A binder for this bacterial protein has to satisfy two kinds of surface at once. Down the middle of the site runs a greasy strip made by the target's Leu59, Tyr63, Val65 and Leu77. Around it sit acids, Glu36, Glu64, Glu69 and Asp73, and beside it lies a polar corner formed by Asn35 and Thr37. Side chains that fill the strip do nothing for the acids, and charged ones that answer the acids can be poorly placed on the strip.

The target is a PqqD family protein from Porphyromonas, possibly one domain of a longer chain: MRVKDNLSLRKIADEYIMIADVGDHLDYTKAIGLNETAVYLIESVQGKEFDAELWAKLLTERYEVSYEEALADVAKLIDKLREVGILE

The binder is a nanobody, a single antibody domain that makes contact mostly through three loops, CDR1, CDR2 and CDR3. Its residues are numbered sequentially along the chain shown, not by an antibody scheme. The starting design is: EVQLVESGGGQVETGGSLRLSCQASGSISRIYAMAWFRQRPGKEREFVATILRGRGTTTYGSSVKGRFTISRDNAKSTVYLQMNSLKPEDTAVYYCYADGVVFSSWGQGTQVTVSS

Structure prediction before any mutation:
């Protein structure tokens, strides 16, 4: 799976928003709020193919969580990103 | 769900110290980071400090670096903010924050007032 190329990551106050950049304006119909942990994962795979196991491994390395816990959390994030049409 | 309860706020004179506490409860095994934010009168909420799960990597906002220290006690599921050399511009409501991969939780806030 891959993150779509036409998306911008913006920081607004204490939150991050990923939103479509369609030339000279932003498409607010395809926006999702993200926290810093989710942004860490998104930035790790910009411009490349990835899978849930890649993200789970990154979480075990950064946060010292178990692989099983990390994989469960990653699956939930992937589901949310697919629902808003961010993944291809 | 994760619940956060702040304590330790109050009034203190310029140059004084306070220690804030934030106790987490609920699904605390799903917390990846805990942080402090503050909101000064008439201003947007701003980042103060964060501590990551595991090795406890910390990061500080530039206006508090060197004066504030974030720490945690895993046995009590509590994060602290030690605030030293307080200034009137540190007057704010201080919020505890926690996140995981798919959630963010905020405390109710605790008032800190620094008198000149």
């Amino acid at each position: 799976m891959r993150v779509k190329d036409n998306l911008s990551l913006r920081k607004i106050a204490d939150e991050y928003i990923m939103i479509a950049d369609v030339g000279d304006h932003l498409d607010y119909t395809k926006a999702i709020g993200l926290n810093e942990t989710a942004v860490y994962l998104i930035e790790s795979v910009q411009g490349k193919e990835f899978d849930a196991e890649l993200w789970a491994k990154l979480l075990t390395e950064r946060y010292e969580v178990s692989y099983e816990e990390a994989l469960a959390d990653v699956a939930k994030l992937i589901d949310k990103l697919r629902e808003v049409g961010i993944l291809e | 769900e994760v619940q956060l309860v702040e304590s330790g706020g109050g009034q203190v004179e310029t140059g004084g110290s306070l220690r804030l506490s934030c106790q987490a409860s609920g699904s605390i095994s799903r917390i990846y980071a805990m942080a402090w934010f503050r909101q000064r009168p008439g201003k947007e909420r701003e980042f103060v400090a964060t501590i990551l799960r595991g090795r406890g990597t910390t990061t500080y906002g530039s206006s508090v670096k060197g004066r504030f220290t974030i720490s945690r006690d895993n046995a009590k599921s509590t994060v602290y903010l030690q605030m030293n050399s307080l200034k009137p511009e540190d007057t704010a409501v201080y919020y505890c924050y926690a996140d995981g991969v798919v959630f963010s939780s905020w405390g109710q806030g605790t008032q800190v007032t620094v008198s000149s």

Everything here is computed: the structures are models, and each variant is judged by a model's interface score, not by a laboratory measurement.

In the starting design, Tyr32 in CDR1 lies on the greasy strip and hydrogen-bonds to the target's Asp73, which also pairs with the binder's Arg30. In CDR2, Arg53 and Arg55 form salt bridges with Glu69 and Glu64. In CDR3, Asp99 hydrogen-bonds to Thr37, while Val101 and Val102 cover Leu77.

The first variant puts isoleucine in place of Val101, the CDR3 residue that rests against the target's Asp73 and Leu77. Predicted affinity falls, and the starting design remains the current lead. The model doesn't settle on a placement for the new side chain, and since isoleucine is only slightly larger and just as greasy, simple chemistry doesn't explain the drop.

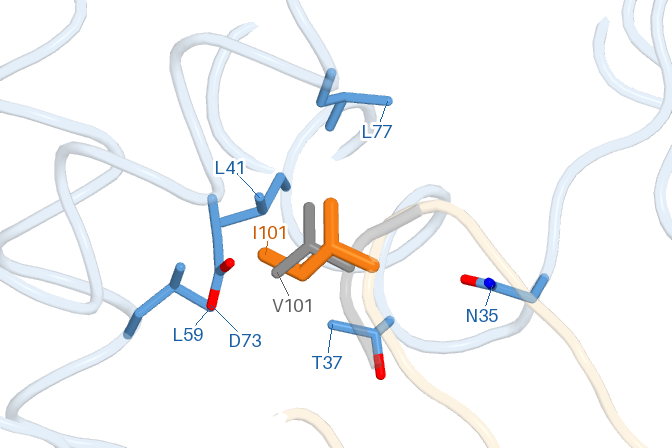
Isoleucine in place of Val101, with the old side chain in gray, the new one in orange and target residues including Thr37, Leu59, Asp73 and Leu77 in blue. Dashes in these pictures mark polar contacts in a single prediction; only those that persist from model to model count as bonds in the text.

Next come two substitutions, glycine in place of Ser29 in CDR1 and alanine in place of Gly54 in CDR2. Ser29 has no steady contact with the target, and Gly54 only grazes Tyr63 and Glu64. Predicted affinity falls again, so neither change is kept. No reliable contacts can be read for the pair. Even a methyl group may be crowded at position 54, though the two effects can't be separated.

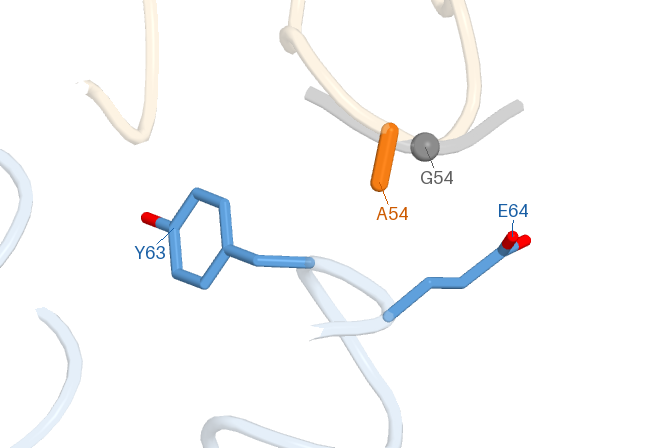
Alanine in place of Gly54, laid onto the earlier design's pose, near the target's Tyr63 and Glu64.

Another variant combines leucine in place of Tyr32, glutamine in place of Arg55 and arginine in place of Val101. Tyr32 covers Leu59, Tyr63 and Val65 and hydrogen-bonds to Asp73; Arg55 holds Glu64 by a salt bridge and also hydrogen-bonds to the backbone of Glu61; Val101 sits on Asp73 and Leu77. Predicted affinity falls sharply, and the starting design still leads. The interface is not modelled with confidence. The set removes an aromatic ring, a positive charge and a greasy contact, any of which could matter.

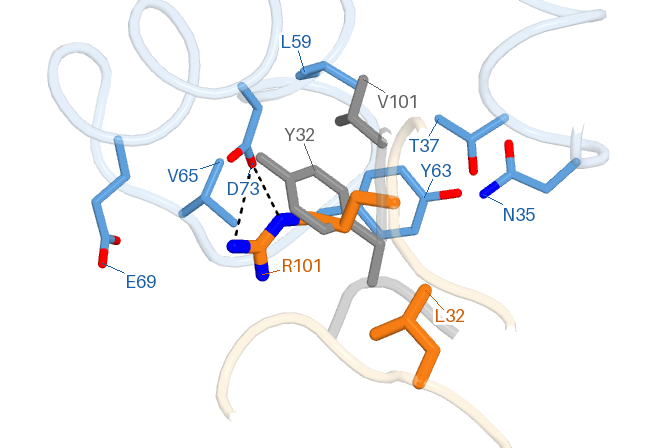
Leucine in place of Tyr32 and arginine in place of Val101, with target residues including Leu59, Tyr63, Val65 and Asp73.

Here three substitutions arrive together: lysine in place of Arg55, glutamate in place of Asp99 and isoleucine in place of Val101. Arg55 and Val101 have the contacts just described, and Asp99 touches Asn35 and hydrogen-bonds to Thr37. Predicted affinity rises, and this variant becomes the current lead. Lys55 keeps only packing against Glu64, but Glu99 adds a hydrogen bond to the backbone of Thr37, and Ile101 now reaches Thr37 and Leu59 as well. Ser104 also gains a hydrogen bond to Asn35. The longer acid and larger greasy side chain probably help, but the credit belongs to the set: isoleucine alone did not do this in the starting design.

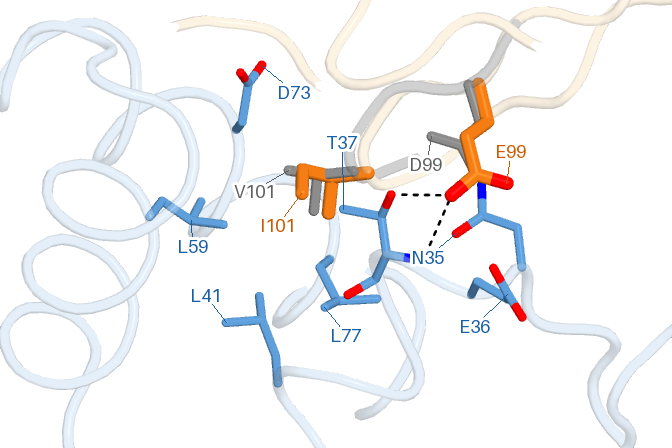
Glutamate in place of Asp99 and isoleucine in place of Val101, with target residues including Asn35, Thr37, Leu59 and Leu77.

Now glutamine takes the place of Tyr32 and leucine the place of Lys55. In the current lead Tyr32 also touches Thr37, besides its contacts with the strip and Asp73, and Lys55 lies against Glu64. Predicted affinity falls sharply; the lead is unchanged. The binder shifts on the target. Gln32 merely grazes Tyr63, Leu55 has no steady contact, and Arg45 loses its salt bridge with Asp14. New bonds, including one between Glu1 and Lys80, don't make up for this. Glutamine is polar but has no ring to cover the greasy strip, a likely part of the loss.

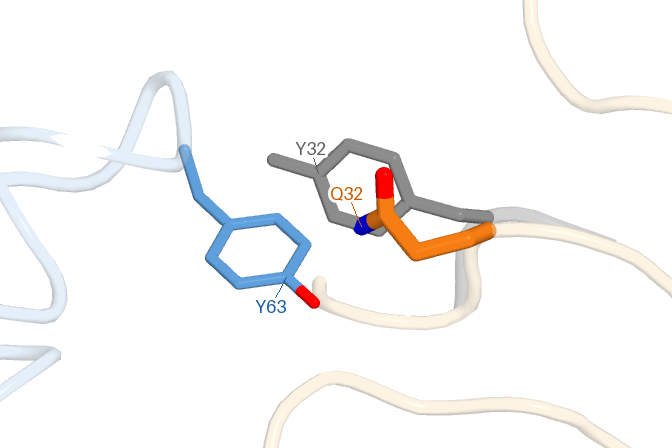
Glutamine in place of Tyr32, with the old binder laid onto the new pose, near the target's Tyr63.

One substitution stands alone here: proline in place of Tyr32, with the same strip and the same Asp73 hydrogen bond at stake. Predicted affinity drops steeply, and proline is not carried forward. The model is unsure of the resulting interface. Proline has neither the aromatic ring nor the hydroxyl of tyrosine, and their loss is the likely reason.

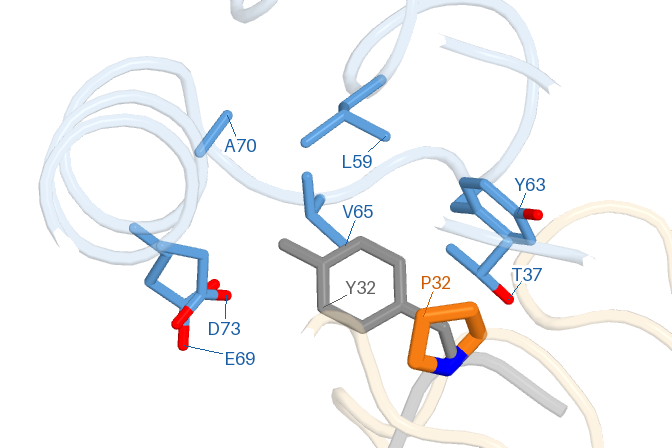
Proline in place of Tyr32, laid onto the earlier design's pose, with target residues including Leu59, Tyr63, Val65 and Asp73.

This variant has lysine in place of Tyr32, tyrosine in place of Arg53 and histidine in place of Gly54. Arg53 covers Tyr63 and Val65 and forms a salt bridge with Glu69, while Gly54 shares a backbone-to-backbone hydrogen bond with Tyr63. Predicted affinity falls sharply, leaving the lead in place. With no dependable pose, the three effects can't be untangled. Lysine does bring positive charge near Asp73, but it can't replace an aromatic ring on the strip.

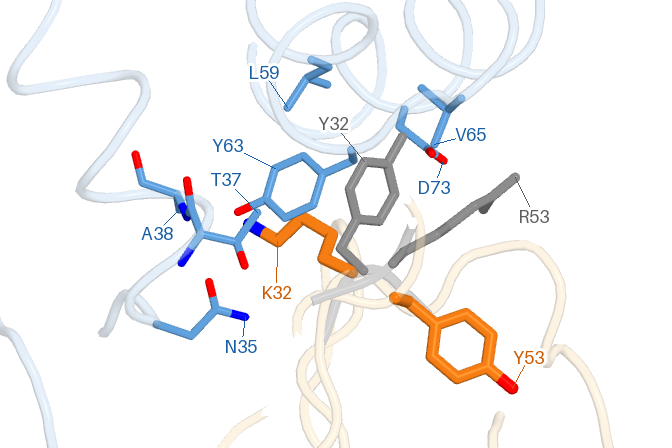
Lysine in place of Tyr32 and tyrosine in place of Arg53, laid onto the earlier design's pose, with target residues including Leu59, Tyr63, Val65 and Asp73.

Threonine in place of Gly54 is tested by itself. The glycine's contribution is its backbone hydrogen bond with Tyr63. Predicted affinity falls by a large margin, and glycine stays. The contacts of Thr54 can't be read with confidence, but a bulkier side chain probably has too little room where the backbone runs this close to the target.

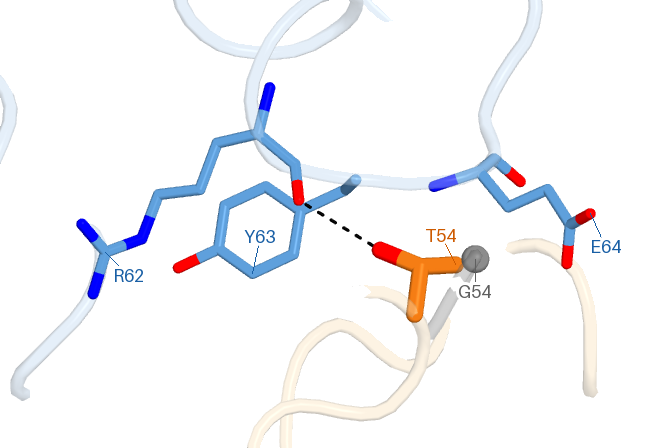
Threonine in place of Gly54, near the target's Arg62, Tyr63 and Glu64.

The next three substitutions are isoleucine in place of Tyr32, glutamine in place of Lys55 and histidine in place of Tyr97. Tyr32 has its usual contacts, Lys55 lies against Glu64, and Tyr97 makes slight contact with Asn35. Predicted affinity falls sharply, so none of them is adopted. The model finds no trustworthy arrangement. Isoleucine is greasy enough for the strip but can't hydrogen-bond to Asp73, which may be part of the problem.

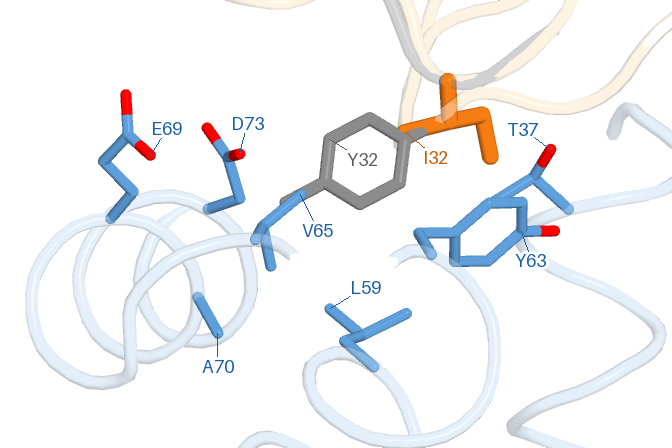
Isoleucine in place of Tyr32, laid onto the earlier design's pose, with target residues including Leu59, Tyr63, Val65 and Asp73.

Alanine in place of Tyr32 comes with tyrosine in place of Leu52 and valine in place of Ile101. Leu52 rests on Tyr63, and Ile101 spans Thr37, Leu59, Asp73 and Leu77. The result is another large fall in predicted affinity, and the lead holds. The new contacts are too uncertain to interpret. Alanine leaves most of the space filled by Tyr32 empty, a plausible cause, though the other two changes may contribute.

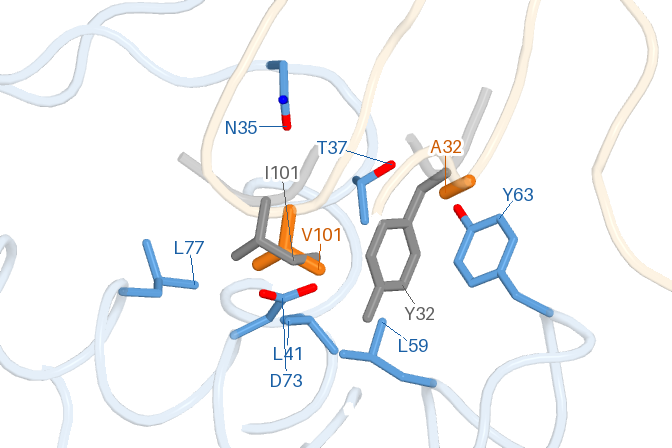
Alanine in place of Tyr32 and valine in place of Ile101, with target residues including Thr37, Leu59, Tyr63 and Leu77.

Attention moves to the neighboring CDR1 position, with arginine in place of Ala33. The alanine has no steady contact with the target. Predicted affinity rises, and Arg33 joins the current lead. The new side chain packs against Glu36 and forms a salt bridge with it. Opposite charges are the likely reason, and because this is a single substitution, the gain belongs to it.

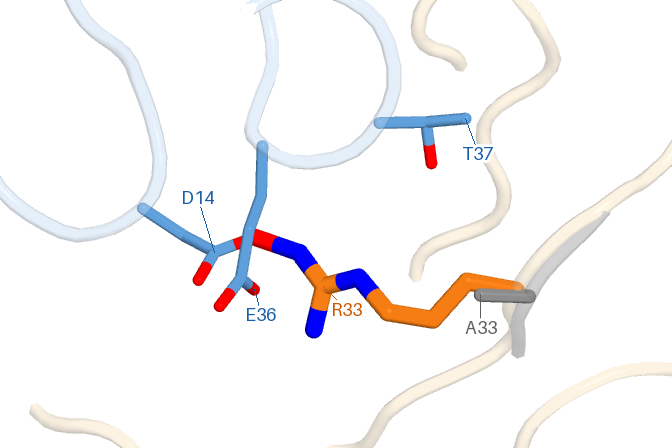
Arginine in place of Ala33, near the target's Asp14, Glu36 and Thr37.

Phenylalanine in place of Tyr32 is paired with histidine in place of Ser104, a CDR3 residue that only brushes Asn35. Phenylalanine is tyrosine without its hydroxyl, the group that lets the side chain hydrogen-bond to Asp73. Predicted affinity falls sharply, and the lead keeps both original residues. The interface isn't resolved with confidence. Losing the hydroxyl may well hurt, but His104 shares the blame.

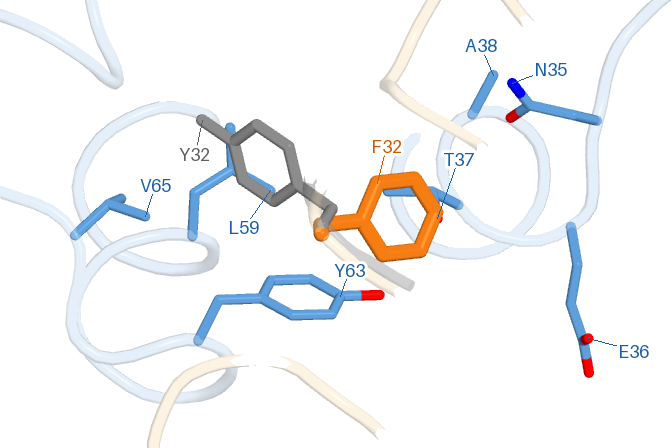
Phenylalanine in place of Tyr32, laid onto the earlier design's pose, with target residues including Thr37, Leu59, Tyr63 and Val65.

A larger ring follows: tryptophan in place of Tyr32, together with asparagine in place of Ser29 and glutamine in place of Gly100. Ser29 is only in passing contact with Glu69, and the backbone of Gly100 hydrogen-bonds to Asn35. Predicted affinity again drops a long way, and nothing is carried forward. The pose is uncertain. Tryptophan may be too bulky here, and glutamine is far larger than glycine, but the variant can't tell these apart.

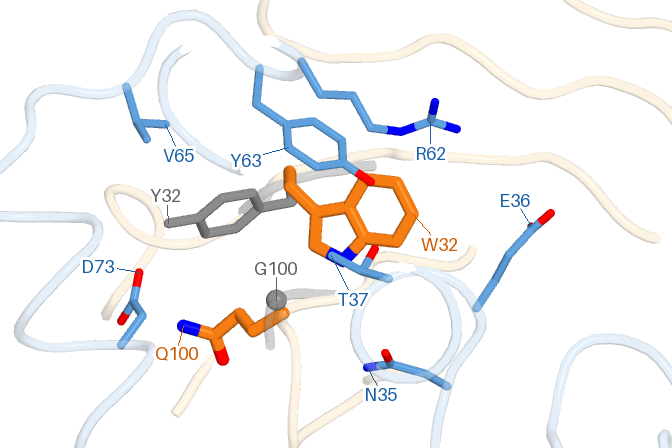
Tryptophan in place of Tyr32 and glutamine in place of Gly100, laid onto the earlier design's pose, with target residues including Asn35, Tyr63, Val65 and Asp73.

Tyrosine in place of Arg53 returns, now with threonine in place of Gly100. Arg53 covers Tyr63 and Val65 and pairs with Glu69; Gly100 has its backbone bond to Asn35. Predicted affinity falls sharply, and the lead stands. The binder moves: Tyr53 has no steady contact, Thr100 only skims Asn35, and Tyr32 loses Thr37, Leu59 and Val65. Ile101 gains backbone hydrogen bonds to Asn35 and Thr37, but they don't compensate. Losing arginine's charge near Glu69 is one likely factor.

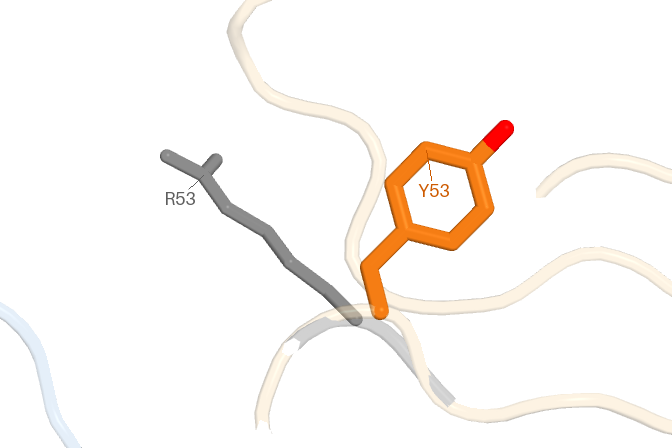
Tyrosine in place of Arg53, with the old binder laid onto the new pose and no target residue close enough to be drawn.

Aspartate in place of Phe103 changes a CDR3 residue whose listed contact is a backbone hydrogen bond to Asn35. Predicted affinity rises, and Asp103 becomes part of the current lead. The backbone bond survives, while Ile101 loses its contact with Thr37 and Val102 its contact with Lys76. These contacts don't explain the gain; they show only that the large aromatic side chain isn't needed.

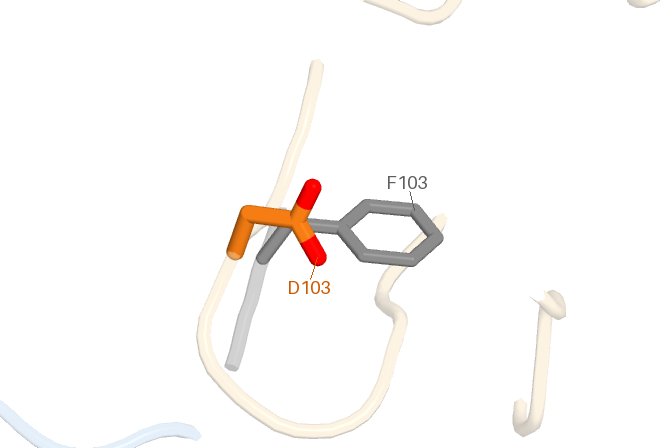
Aspartate in place of Phe103, with no target residue close enough to be drawn.

Two substitutions come next, serine in place of Ile28 and tyrosine in place of Val102. Ile28 has no steady contact with the target, and Val102 rests on Leu77 and Lys80. Predicted affinity rises, and both changes enter the current lead. Ser28 remains without steady contact. Tyr102 still covers Leu77 and Lys80, and its backbone now hydrogen-bonds to Asn35. The larger aromatic surface is a likely source of the gain, though the serine hasn't been ruled out.

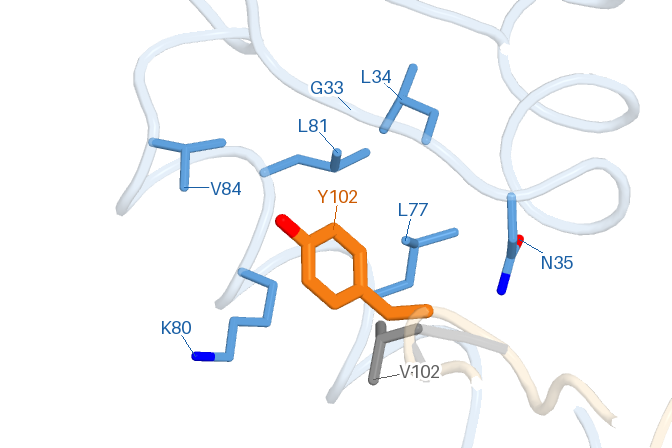
Tyrosine in place of Val102, with target residues including Asn35, Leu77, Lys80 and Val84.

Proline in place of Glu99 tests the polar corner directly. In the current lead Glu99 packs on Asn35 and Glu36 and hydrogen-bonds to Thr37 and to the backbones of Glu36 and Thr37. Predicted affinity falls sharply, and glutamate stays. The model can't place the variant with confidence. Proline's side chain can't make any of those hydrogen bonds, which is the likely reason.

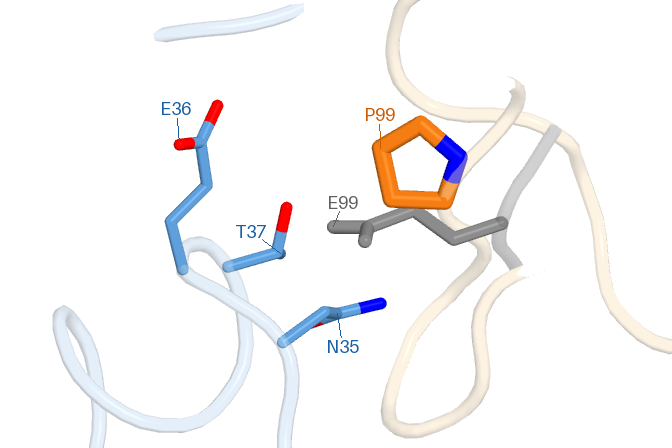
Proline in place of Glu99, near the target's Asn35, Glu36 and Thr37.

Isoleucine in place of Leu52, methionine in place of Arg53 and glutamate in place of Asp103 are made together. Leu52 rests on Tyr63, Arg53 on Tyr63 and Val65, and Asp103 keeps its backbone bond to Asn35. Predicted affinity falls, and all three original residues stay. Ile52 and Glu103 retain those contacts, but Met53 has none that is steady. Lys55 gains a hydrogen bond to the backbone of Glu61 and packing on Glu64, without rescuing the variant. The lost contacts at position 53 are the likeliest cause.

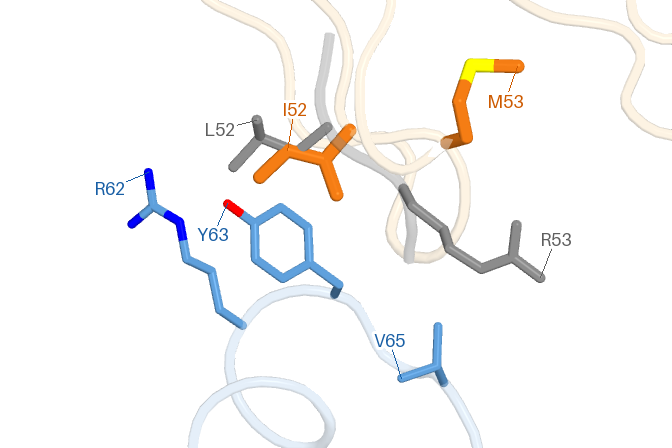
Isoleucine in place of Leu52 and methionine in place of Arg53, near the target's Arg62, Tyr63 and Val65.

Finally, serine replaces Tyr97, which makes only slight contact with Asn35. Predicted affinity falls, and the lead is unchanged. Ser97 has no steady contact, and Glu99 loses its hydrogen bond to the Thr37 side chain. The larger tyrosine may help support Glu99 from nearby, more than it helps by touching the target.

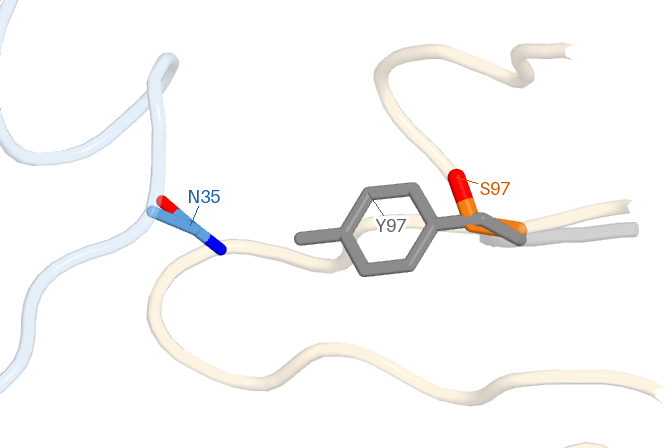
Serine in place of Tyr97, near the target's Asn35.

The best design overall is therefore the one with Ser28 and Tyr102, which also carries Arg33, Lys55, Glu99, Ile101 and Asp103. Its predicted affinity is far above that of the starting design, and its interface is modelled with confidence. Whether it binds in reality is unknown. The final sequence is: EVQLVESGGGQVETGGSLRLSCQASGSSSRIYRMAWFRQRPGKEREFVATILRGKGTTTYGSSVKGRFTISRDNAKSTVYLQMNSLKPEDTAVYYCYAEGIYDSSWGQGTQVTVSS

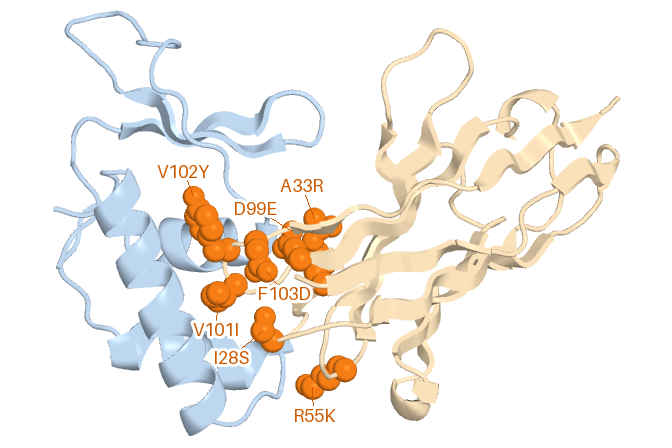
The whole final complex, with the target in pale blue, the binder in pale orange and the side chains that differ from the start as orange spheres.

What the predictions favor is a tyrosine at position 32, at the center of the interface. It offers a ring for Leu59, Tyr63 and Val65 and a hydroxyl for the hydrogen bond to Asp73. Eight replacements, greasy, polar, charged and aromatic, all come out far worse, though only proline was tried alone.

Around that center, the acids favor positive charge. Arg33 facing Glu36 is the clearest case. Arg30, never varied, pairs with Glu69 and Asp73 in the final model. Arg53 is best left alone, since tyrosine and methionine both appear in weaker variants. Position 55 seems to prefer lysine or arginine to leucine or glutamine, but it was never tested by itself.

The polar corner at Asn35 and Thr37 favors an acid at position 99, with glutamate reaching more partners than aspartate. The neighboring greasy contacts favor isoleucine at 101, though only in the right company, and probably tyrosine at 102. At 103, aspartate is better than phenylalanine for reasons the contacts don't show.

The thing to avoid is bulk where the binder's backbone meets the target. Threonine at position 54 is costly by itself, and the larger residues tried at position 100 also appear only in much weaker variants. Glycine is the safer choice at both.